Side-chain changes in an antibody Fv designed against a Burkholderiaceae bacteriophage protein

Target, a bacteriophage protein from Burkholderiaceae (possibly one domain of it): MKAIVEQDLKEAAIAGTIKDFIIEEVEGGFILLTIFARSNVEHVLYTQRKRARTWVNVNSLLEFIVQYKPELPEVRVRLIRRSNN

Starting antibody Fv, heavy and light variable domains: VH: EVQLVESGGGLVQPGGSLRLSCAASGFTVSRYPMHWVRQAPGKGLEWVAYIRTRHGYTDYADSVKGRFTISADTSKNTAYLQMNSLRAEDTAVYYCARVLDESPSYLLGFLAYWGQGTLVTVSS VL: DIQMTQSPSSLSASVGDRVTITCRASQDVIFLLAWYQQKPGKAPKLLIYSADTLQSGVPSRFSGSGSGTDFTLTISSLQPEDFATYYCQQSASLPWTFGQGTKVEIK

Predicted starting complex, target first:
Amino acid sequence: MKAIVEQDLKEAAIAGTIKDFIIEEVEGGFILLTIFARSNVEHVLYTQRKRARTWVNVNSLLEFIVQYKPELPEVRVRLIRRSNN
Amino acid sequence: EVQLVESGGGLVQPGGSLRLSCAASGFTVSRYPMHWVRQAPGKGLEWVAYIRTRHGYTDYADSVKGRFTISADTSKNTAYLQMNSLRAEDTAVYYCARVLDESPSYLLGFLAYWGQGTLVTVSS
Amino acid sequence: DIQMTQSPSSLSASVGDRVTITCRASQDVIFLLAWYQQKPGKAPKLLIYSADTLQSGVPSRFSGSGSGTDFTLTISSLQPEDFATYYCQQSASLPWTFGQGTKVEIK
Repeated sequence: MKAIVEQDLKEAAIAGTIKDFIIEEVEGGFILLTIFARSNVEHVLYTQRKRARTWVNVNSLLEFIVQYKPELPEVRVRLIRRSNN
Repeated sequence: EVQLVESGGGLVQPGGSLRLSCAASGFTVSRYPMHWVRQAPGKGLEWVAYIRTRHGYTDYADSVKGRFTISADTSKNTAYLQMNSLRAEDTAVYYCARVLDESPSYLLGFLAYWGQGTLVTVSS
Repeated sequence: DIQMTQSPSSLSASVGDRVTITCRASQDVIFLLAWYQQKPGKAPKLLIYSADTLQSGVPSRFSGSGSGTDFTLTISSLQPEDFATYYCQQSASLPWTFGQGTKVEIK
């Protein structure tokens, strides 16, 4: 796992190197993980305020994803465990 | 008040096994990534493993991958490090640690809370 | 893996001195850098996180600066309780890595 900022995502979109996205549920919303063409390393999107960017509304996150890779056929969602085990 | 108390350290022969425990109080381990960091005598700090307890994902330093297993028991509010196939170079003080807060901002982790450590000695 | 290199490895200073410790990352860590203080026989204590943010309860004589690959810890006026070993740590990429440490000794 590695941290990136949106400028890295913009540069990757221009270069055509975004391979996939993963939406991960966290406390209070969702974060975005990006996979680039050369690696399976998951990159967490951070803000300029030094924290992982969090969406409360998953539809807004889907619109963000479409902005950067509009032809992506599917996105995996990782959910918080609901079990005590 | 956040507290972490490690236990389970001791003297063990090479190839042996040991399980470390990290009993937590003042927070629930189900909400925070938990870490193990070790320090060989007279040496620096080495990150060993973490568990993202909210999702159950784990990762390990290459030096321990395949030999060590991190886990958590939310009912006991305790994290564990199962150490197998121990080697002399695993001799260290083992600290458990918790990230600064449960915010996604620190998902990758700054270690704000540390236990006092438990010594593991691997010697013939 | 991202290698963290601290400079100097050790230094001697007097009470009241301004002390500067540097940390260099082998790759860009943006601002995901922490500084820890460790005294003999004790666990590390978080001083600075996110490169420049002071942890609660840490004296204001400690400060951090930098971004990307070059970072600095500064103690503006060294106190007797500040003689310790200092570590930087990156949390931008797994595995998380620490610098080798800087020992600050009494002159």

The site spans strands and loops of the target. The heavy chain faces acidic Glu24 and Glu27 and the stretch from Arg78 to Arg81, while the light chain covers the N-terminal residues and Lys50. Both chains reach Tyr46. Binder residues carry the prefix H: or L:, target residues carry none, and numbering runs sequentially along each chain. All structures and binding effects described here are computed, and none is measured. Each round is compared with the reference, the best design up to that point.

Round 1 combines H:Arg31→Lys, H:Arg52→Gly and H:Arg54→Asn. H:Arg31 in CDR-H1 and H:Arg54 in CDR-H2 form salt bridges with Glu27, and H:Arg52 forms one with Glu24. H:Arg54 also makes a backbone hydrogen bond with Arg81. Together the changes greatly weaken predicted binding, and the starting design remains the reference. The variant has no reliable bound structure. Stripping positive charge from opposite the glutamates is a likely cause, although the loss cannot be assigned to one change.

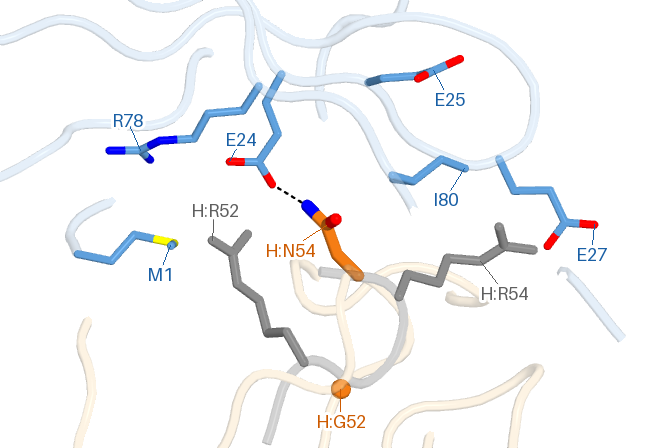
H:Arg52→Gly and H:Arg54→Asn near Glu24, Glu27, Arg78 and Ile80, with old side chains in gray, new ones in orange and target residues in blue. In every panel, a dashed line is a polar contact in that particular model; the discussion ignores those that don't recur across predictions.

Round 2 makes H:Gly56→Ala in CDR-H2, where the glycine only grazes Arg81. With this change, predicted binding stays put, as does the reference. Alanine grazes Arg81 in turn, and neighboring H:His55 comes to rest against Arg78. There appears to be room for a methyl group but little to gain from it.

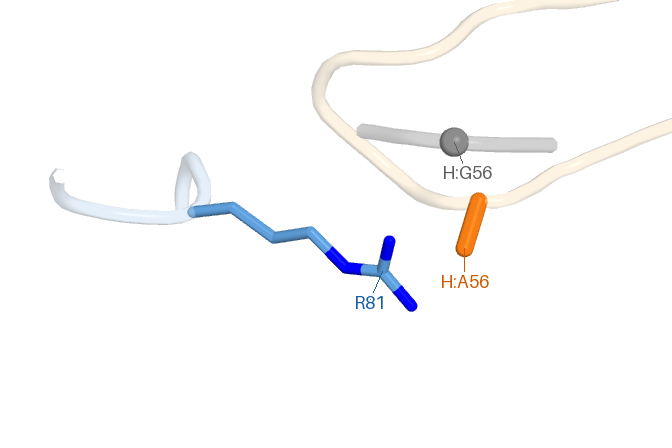
H:Gly56→Ala beside Arg81.

Round 3 tests H:Glu102→Tyr at a CDR-H3 position with no lasting target contact. The change seems not to matter for predicted binding and is not kept. The tyrosine lies against Lys50 and Arg51 and hydrogen-bonds to the Lys50 backbone, while H:Leu108 reaches Val44. These added contacts do not explain the flat result.

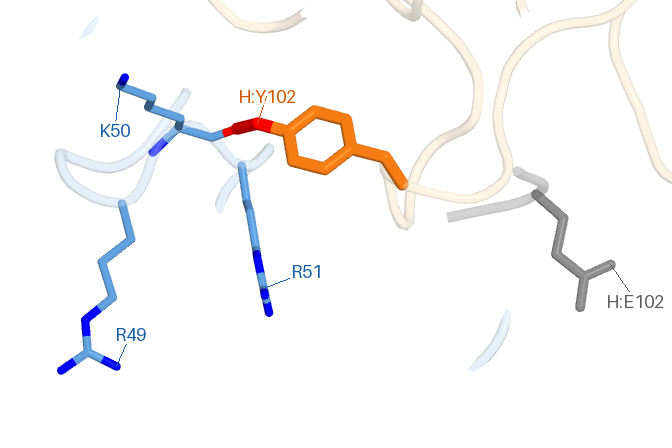
H:Glu102→Tyr near Arg49, Lys50 and Arg51, with the old binder laid onto the new pose.

Round 4 combines H:Arg31→Lys, H:Gly56→Ala and H:Tyr57→Arg. In the reference, H:Arg31 pairs with Glu27, H:Gly56 brushes Arg81, and H:Tyr57 in CDR-H2 rests on Arg78. Predicted affinity rises, and the variant becomes the reference with all three changes. H:Lys31 holds no steady contact and H:Ala56 remains marginal, but H:Arg57 forms a salt bridge with Glu42 despite lying near the like charge of Arg78. That bridge is a plausible source of the gain, since the alanine alone was neutral, but the arginine is not tested separately.

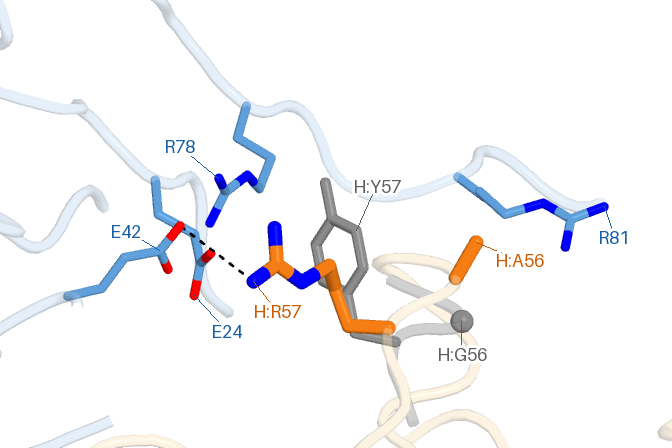
H:Tyr57→Arg and H:Gly56→Ala with Glu24, Glu42, Arg78 and Arg81.

Round 5 introduces H:His55→Leu in CDR-H2. The histidine sits against Glu24 and Ile80 and hydrogen-bonds to the Glu25 backbone. The predicted outcome is a loss of affinity, so histidine stays. Leucine keeps the Glu24 contact but gives up Ile80 and the hydrogen bond, and a new contact between H:Leu107 and Ile31 does not compensate. The position probably needs a polar group, which an aliphatic side chain cannot supply.

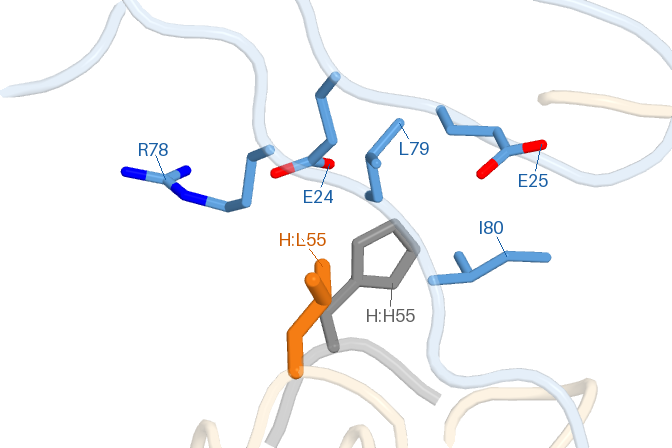
H:His55→Leu among Glu24, Glu25, Arg78 and Ile80.

Round 6 makes L:Ile30→Val in CDR-L1, where isoleucine nestles against Ile4 and Val5. Predicted affinity is lower than that of the reference, and the change is dropped. Valine, one carbon smaller, hardly reaches Val5, and L:Leu94 also loses its packing against Met1. The longer side chain is probably needed to bridge to this hydrophobic stretch.

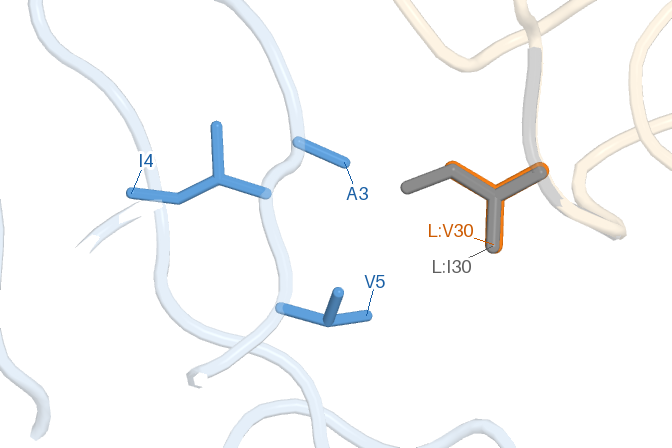
L:Ile30→Val opposite Ala3, Ile4 and Val5.

Round 7 tests L:Phe31→Arg, replacing a CDR-L1 ring that lies against Tyr46 and Lys50. The change sharply weakens predicted binding and is discarded. Arginine still touches Lys50 but brings a positive charge close to it and loses Tyr46. New contacts from H:Ser105 to Arg51 and from L:Gln27 to Lys2 do not offset this. Charge repulsion and the loss of aromatic packing probably both contribute.

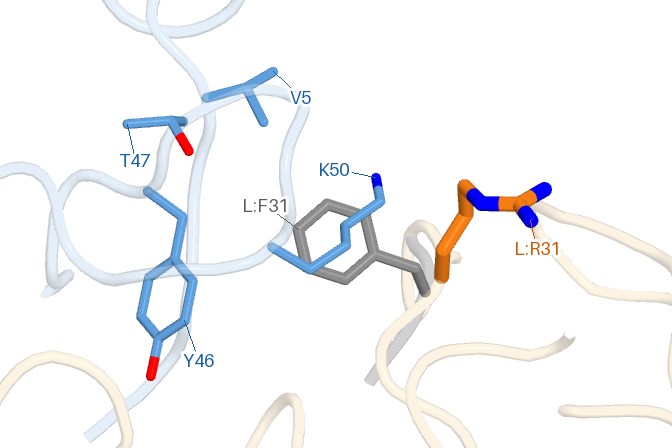
L:Phe31→Arg beside Tyr46, Thr47 and Lys50.

Round 8 makes H:Ser105→Gly in CDR-H3, where serine has no consistent target contact. Predicted binding stays where it is, and serine is retained. The glycine just skims Val26, and H:Leu107 settles against Ile31. The serine hydroxyl apparently contributes little.

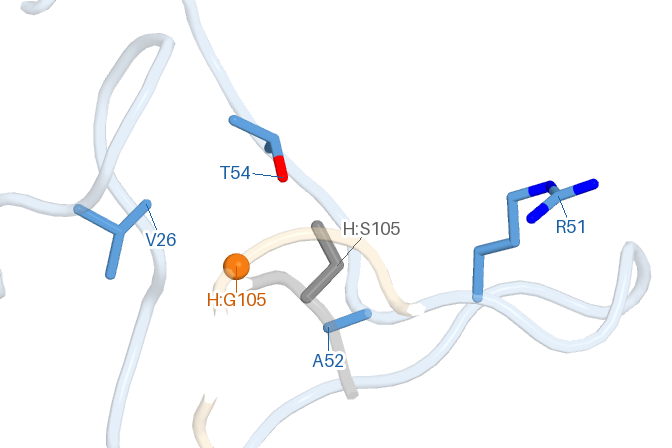
H:Ser105→Gly near Val26, Arg51 and Ala52.

Round 9 introduces H:Ser103→Arg at a CDR-H3 position that only brushes Arg51. The change seems to have little bearing on predicted binding and is not adopted. Arginine is equally distant from the target, and H:Leu107 again meets Ile31. The added charge probably remains in solvent, where it neither pairs nor repels much.

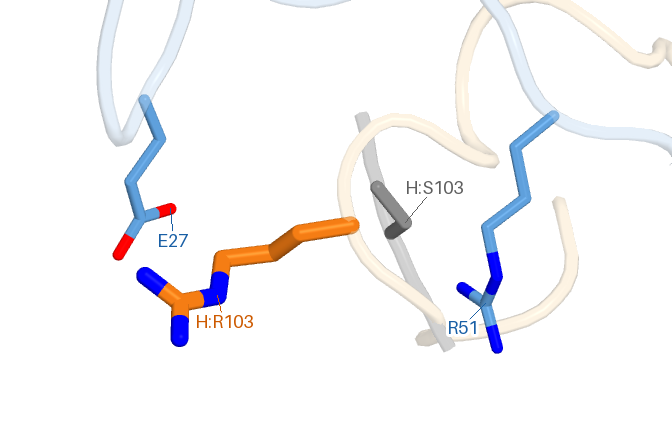
H:Ser103→Arg near Glu27 and Arg51.

Round 10 tests L:Ser93→Arg in CDR-L3, where serine lies against Lys2. Predicted affinity falls, and the reference stands. Arginine preserves the contact but places its charge next to that of the lysine. Repulsion is the likely cost, as the two residues are closer partners than those of round 9.

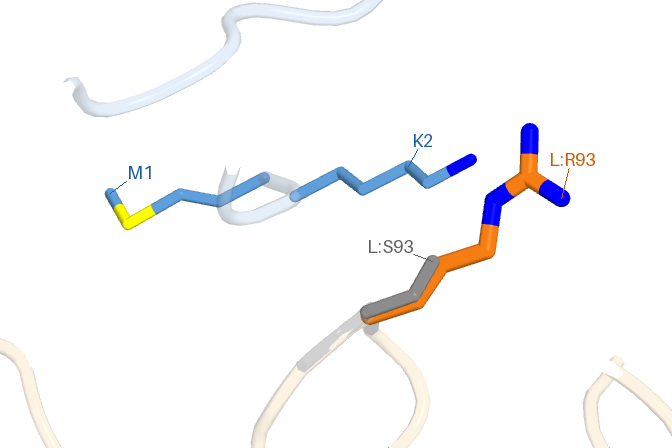
L:Ser93→Arg beside Met1 and Lys2.

Round 11 makes L:Leu94→Phe. This CDR-L3 leucine rests on Met1, and the two share a backbone hydrogen bond. The predicted outcome is essentially no change in affinity, so leucine stays. Phenylalanine keeps both interactions. The hydrogen bond needs no particular side chain, and either hydrophobic group appears able to cover the methionine.

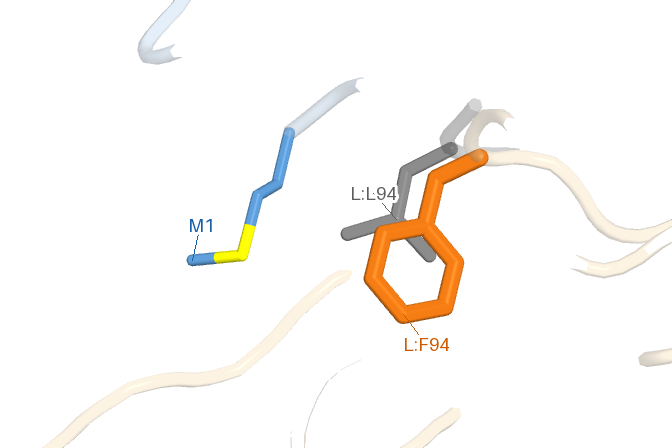
L:Leu94→Phe against Met1.

Round 12 combines H:His55→Lys, H:Ser103→Tyr and L:Leu32→Ile. H:His55 contacts Glu24, Ile80 and the Glu25 backbone, H:Ser103 grazes Arg51, and L:Leu32 in CDR-L1 lies against Tyr46. Predicted affinity is far lower than that of the reference, and none of the changes is kept. No dependable bound structure emerges. Round 5 makes the loss of histidine a suspect, but altered branching beside Tyr46 or the added tyrosine could also contribute.

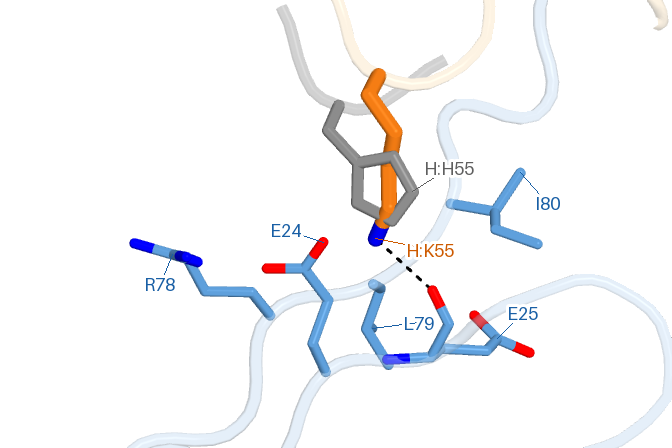
H:His55→Lys among Glu24, Glu25, Arg78 and Ile80.

Round 13 tests H:Ser105→Thr, again at the CDR-H3 serine that lacks a steady partner. The change leaves predicted binding about as it is and is not carried forward. Threonine makes only glancing contact with Tyr46 and Ala52. Together with the glycine result, this suggests that small residues are interchangeable here.

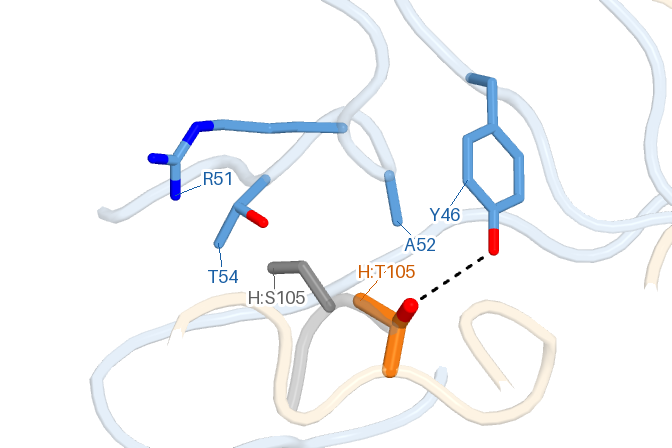
H:Ser105→Thr near Tyr46, Arg51 and Ala52.

Round 14 makes L:Phe31→Tyr, at the ring that rests on Tyr46 and Lys50. Predicted binding goes up, and this variant becomes the reference. Tyrosine preserves the packing and adds hydrogen bonds to the backbone of Thr47 and Arg51. Unlike arginine, it keeps a neutral aromatic ring beside Lys50, and its hydroxyl probably earns the gain by reaching the main chain of the target loop.

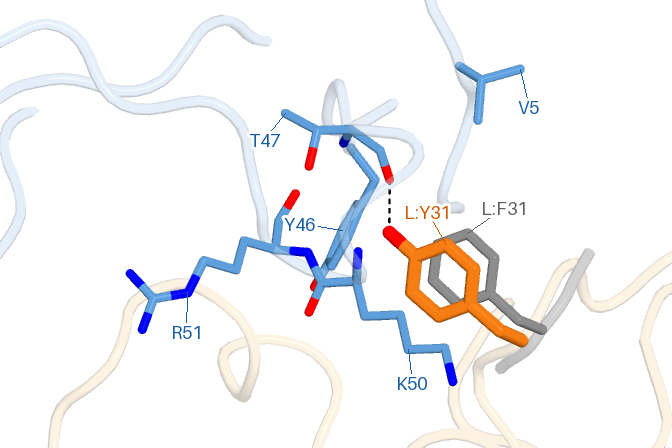
L:Phe31→Tyr with Tyr46, Thr47, Lys50 and Arg51.

Round 15 introduces H:Lys31→Arg, restoring the starting residue where lysine has no lasting contact. The reversal seems not to matter for predicted binding, and lysine remains. Arginine recovers the salt bridge with Glu27, which may add little because H:Arg54 is also placed to pair with that glutamate. The result suggests that the lysine did not drive the gain in round 4.

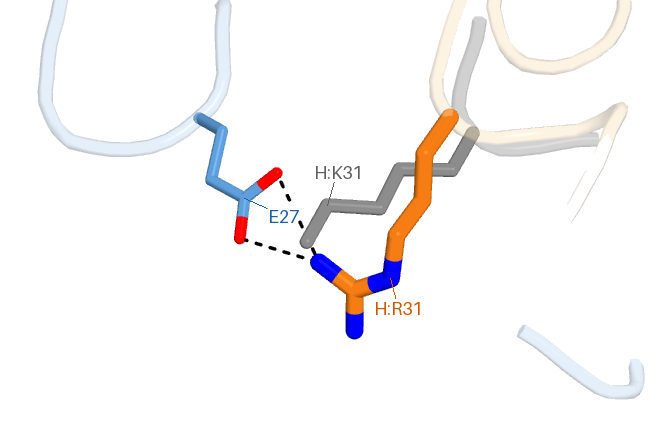
H:Lys31→Arg opposite Glu27.

Round 16 tests H:Glu102→Gly. In the current reference, this glutamate lightly touches Glu27. Predicted affinity holds steady, and the change is not kept. Glycine makes no stable contact, L:Gln27 gains a hydrogen bond to Lys2, and L:Ile30 trades Ala3 and Ile4 for Tyr46. With tyrosine also neutral, the side chain at H:102 appears to matter little.

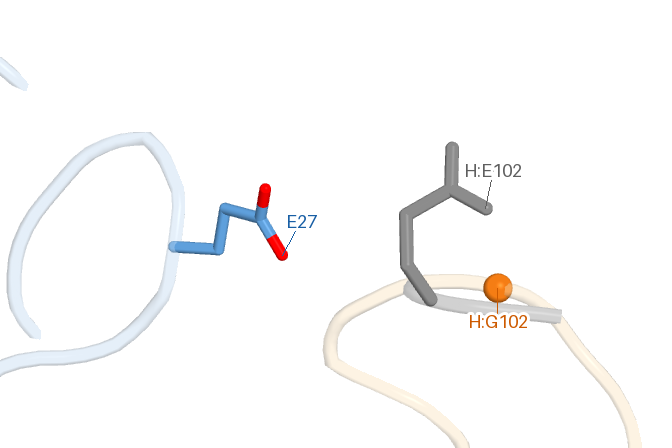
H:Glu102→Gly near Glu27.

Round 17 combines L:Ile30→Val, L:Leu32→Glu and L:Asp52→Tyr. L:Ile30 covers Ala3, Ile4 and Val5, L:Leu32 lies against Tyr46, and L:Asp52 in CDR-L2 forms a salt bridge with Lys50. The predicted outcome is a large loss of affinity, and the reference stands. The variant cannot be placed on the target with confidence. Valine was already unfavorable alone, and putting a charge against Tyr46 and removing the partner of Lys50 may add to the loss, though their shares are unknown.

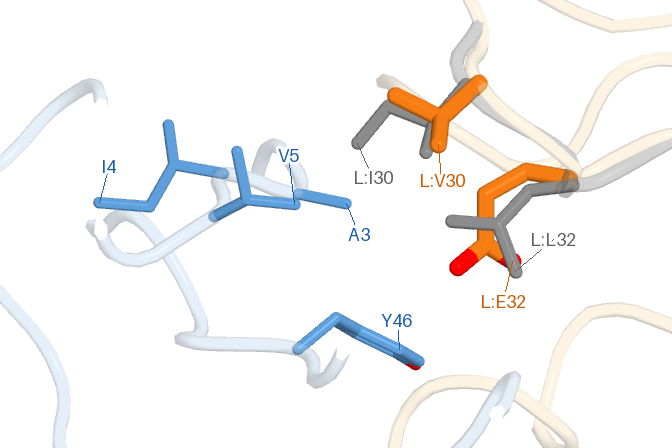
L:Ile30→Val and L:Leu32→Glu near Ala3, Ile4, Val5 and Tyr46, with the variant laid onto the earlier design's pose.

Round 18 makes H:Leu108→Pro in CDR-H3, where leucine rests on Tyr46. Predicted affinity is higher than that of the reference, and the change is adopted. Proline keeps the Tyr46 contact, H:Tyr106 gains a hydrogen bond to Glu27, and L:Ile30 shifts from Ala3 and Ile4 toward Tyr46. The same shift accompanied no gain in round 16, so a likelier explanation is that proline restricts the loop to a shape that suits the target.

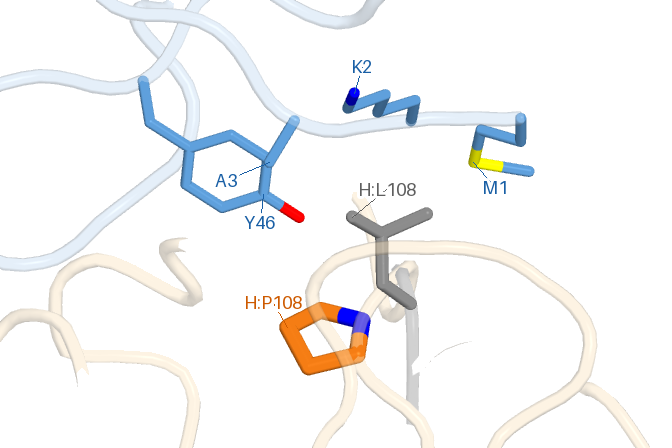
H:Leu108→Pro with Met1, Lys2, Ala3 and Tyr46.

The best design overall is the round 18 variant, which carries H:Arg31→Lys, H:Gly56→Ala, H:Tyr57→Arg, H:Leu108→Pro and L:Phe31→Tyr. It is predicted to bind far better than the starting design, and its interface is modelled with confidence.

Final design: VH: EVQLVESGGGLVQPGGSLRLSCAASGFTVSKYPMHWVRQAPGKGLEWVAYIRTRHARTDYADSVKGRFTISADTSKNTAYLQMNSLRAEDTAVYYCARVLDESPSYLPGFLAYWGQGTLVTVSS VL: DIQMTQSPSSLSASVGDRVTITCRASQDVIYLLAWYQQKPGKAPKLLIYSADTLQSGVPSRFSGSGSGTDFTLTISSLQPEDFATYYCQQSASLPWTFGQGTKVEIK

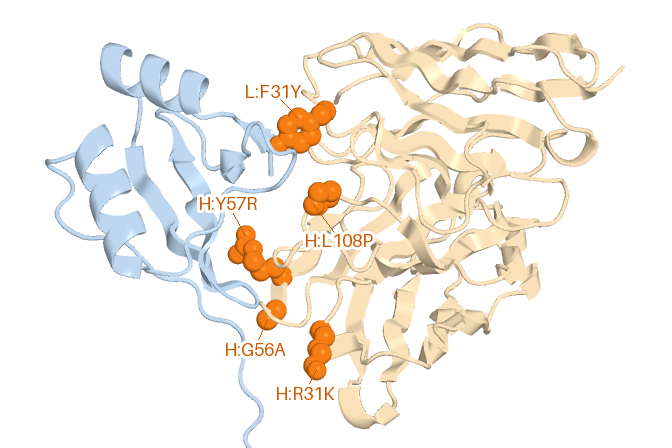
The whole final complex, with the target in pale blue, the binder in pale orange and side chains that differ from the start as orange spheres.

The predictions favor a binder that meets the acidic part of this target with positive charge in CDR-H2: H:Arg52 at Glu24, H:Arg54 at Glu27 and H:Arg57 at Glu42, although each was changed only in combination. Among them, H:His55 supplies both packing and a hydrogen bond to the Glu25 backbone. Around Tyr46, the favored side chains are uncharged and close-fitting, namely L:Tyr31, L:Leu32 and H:Pro108, with the tyrosine also bonding to the target backbone and L:Asp52 pairing with nearby Lys50. The N-terminal stretch favors isoleucine at L:30 and a sizeable hydrophobic residue at L:94, while L:Ala92 and L:Leu94 hold it through backbone hydrogen bonds.

The predictions disfavor arginine beside Lys2 or Lys50, shortening L:Ile30, replacing H:His55 with leucine, and combined changes that remove salt bridges to Glu24 and Glu27 or to Lys50. Positions H:31, H:56, H:102, H:103 and H:105 tolerate the single changes tried but offer no predicted gain.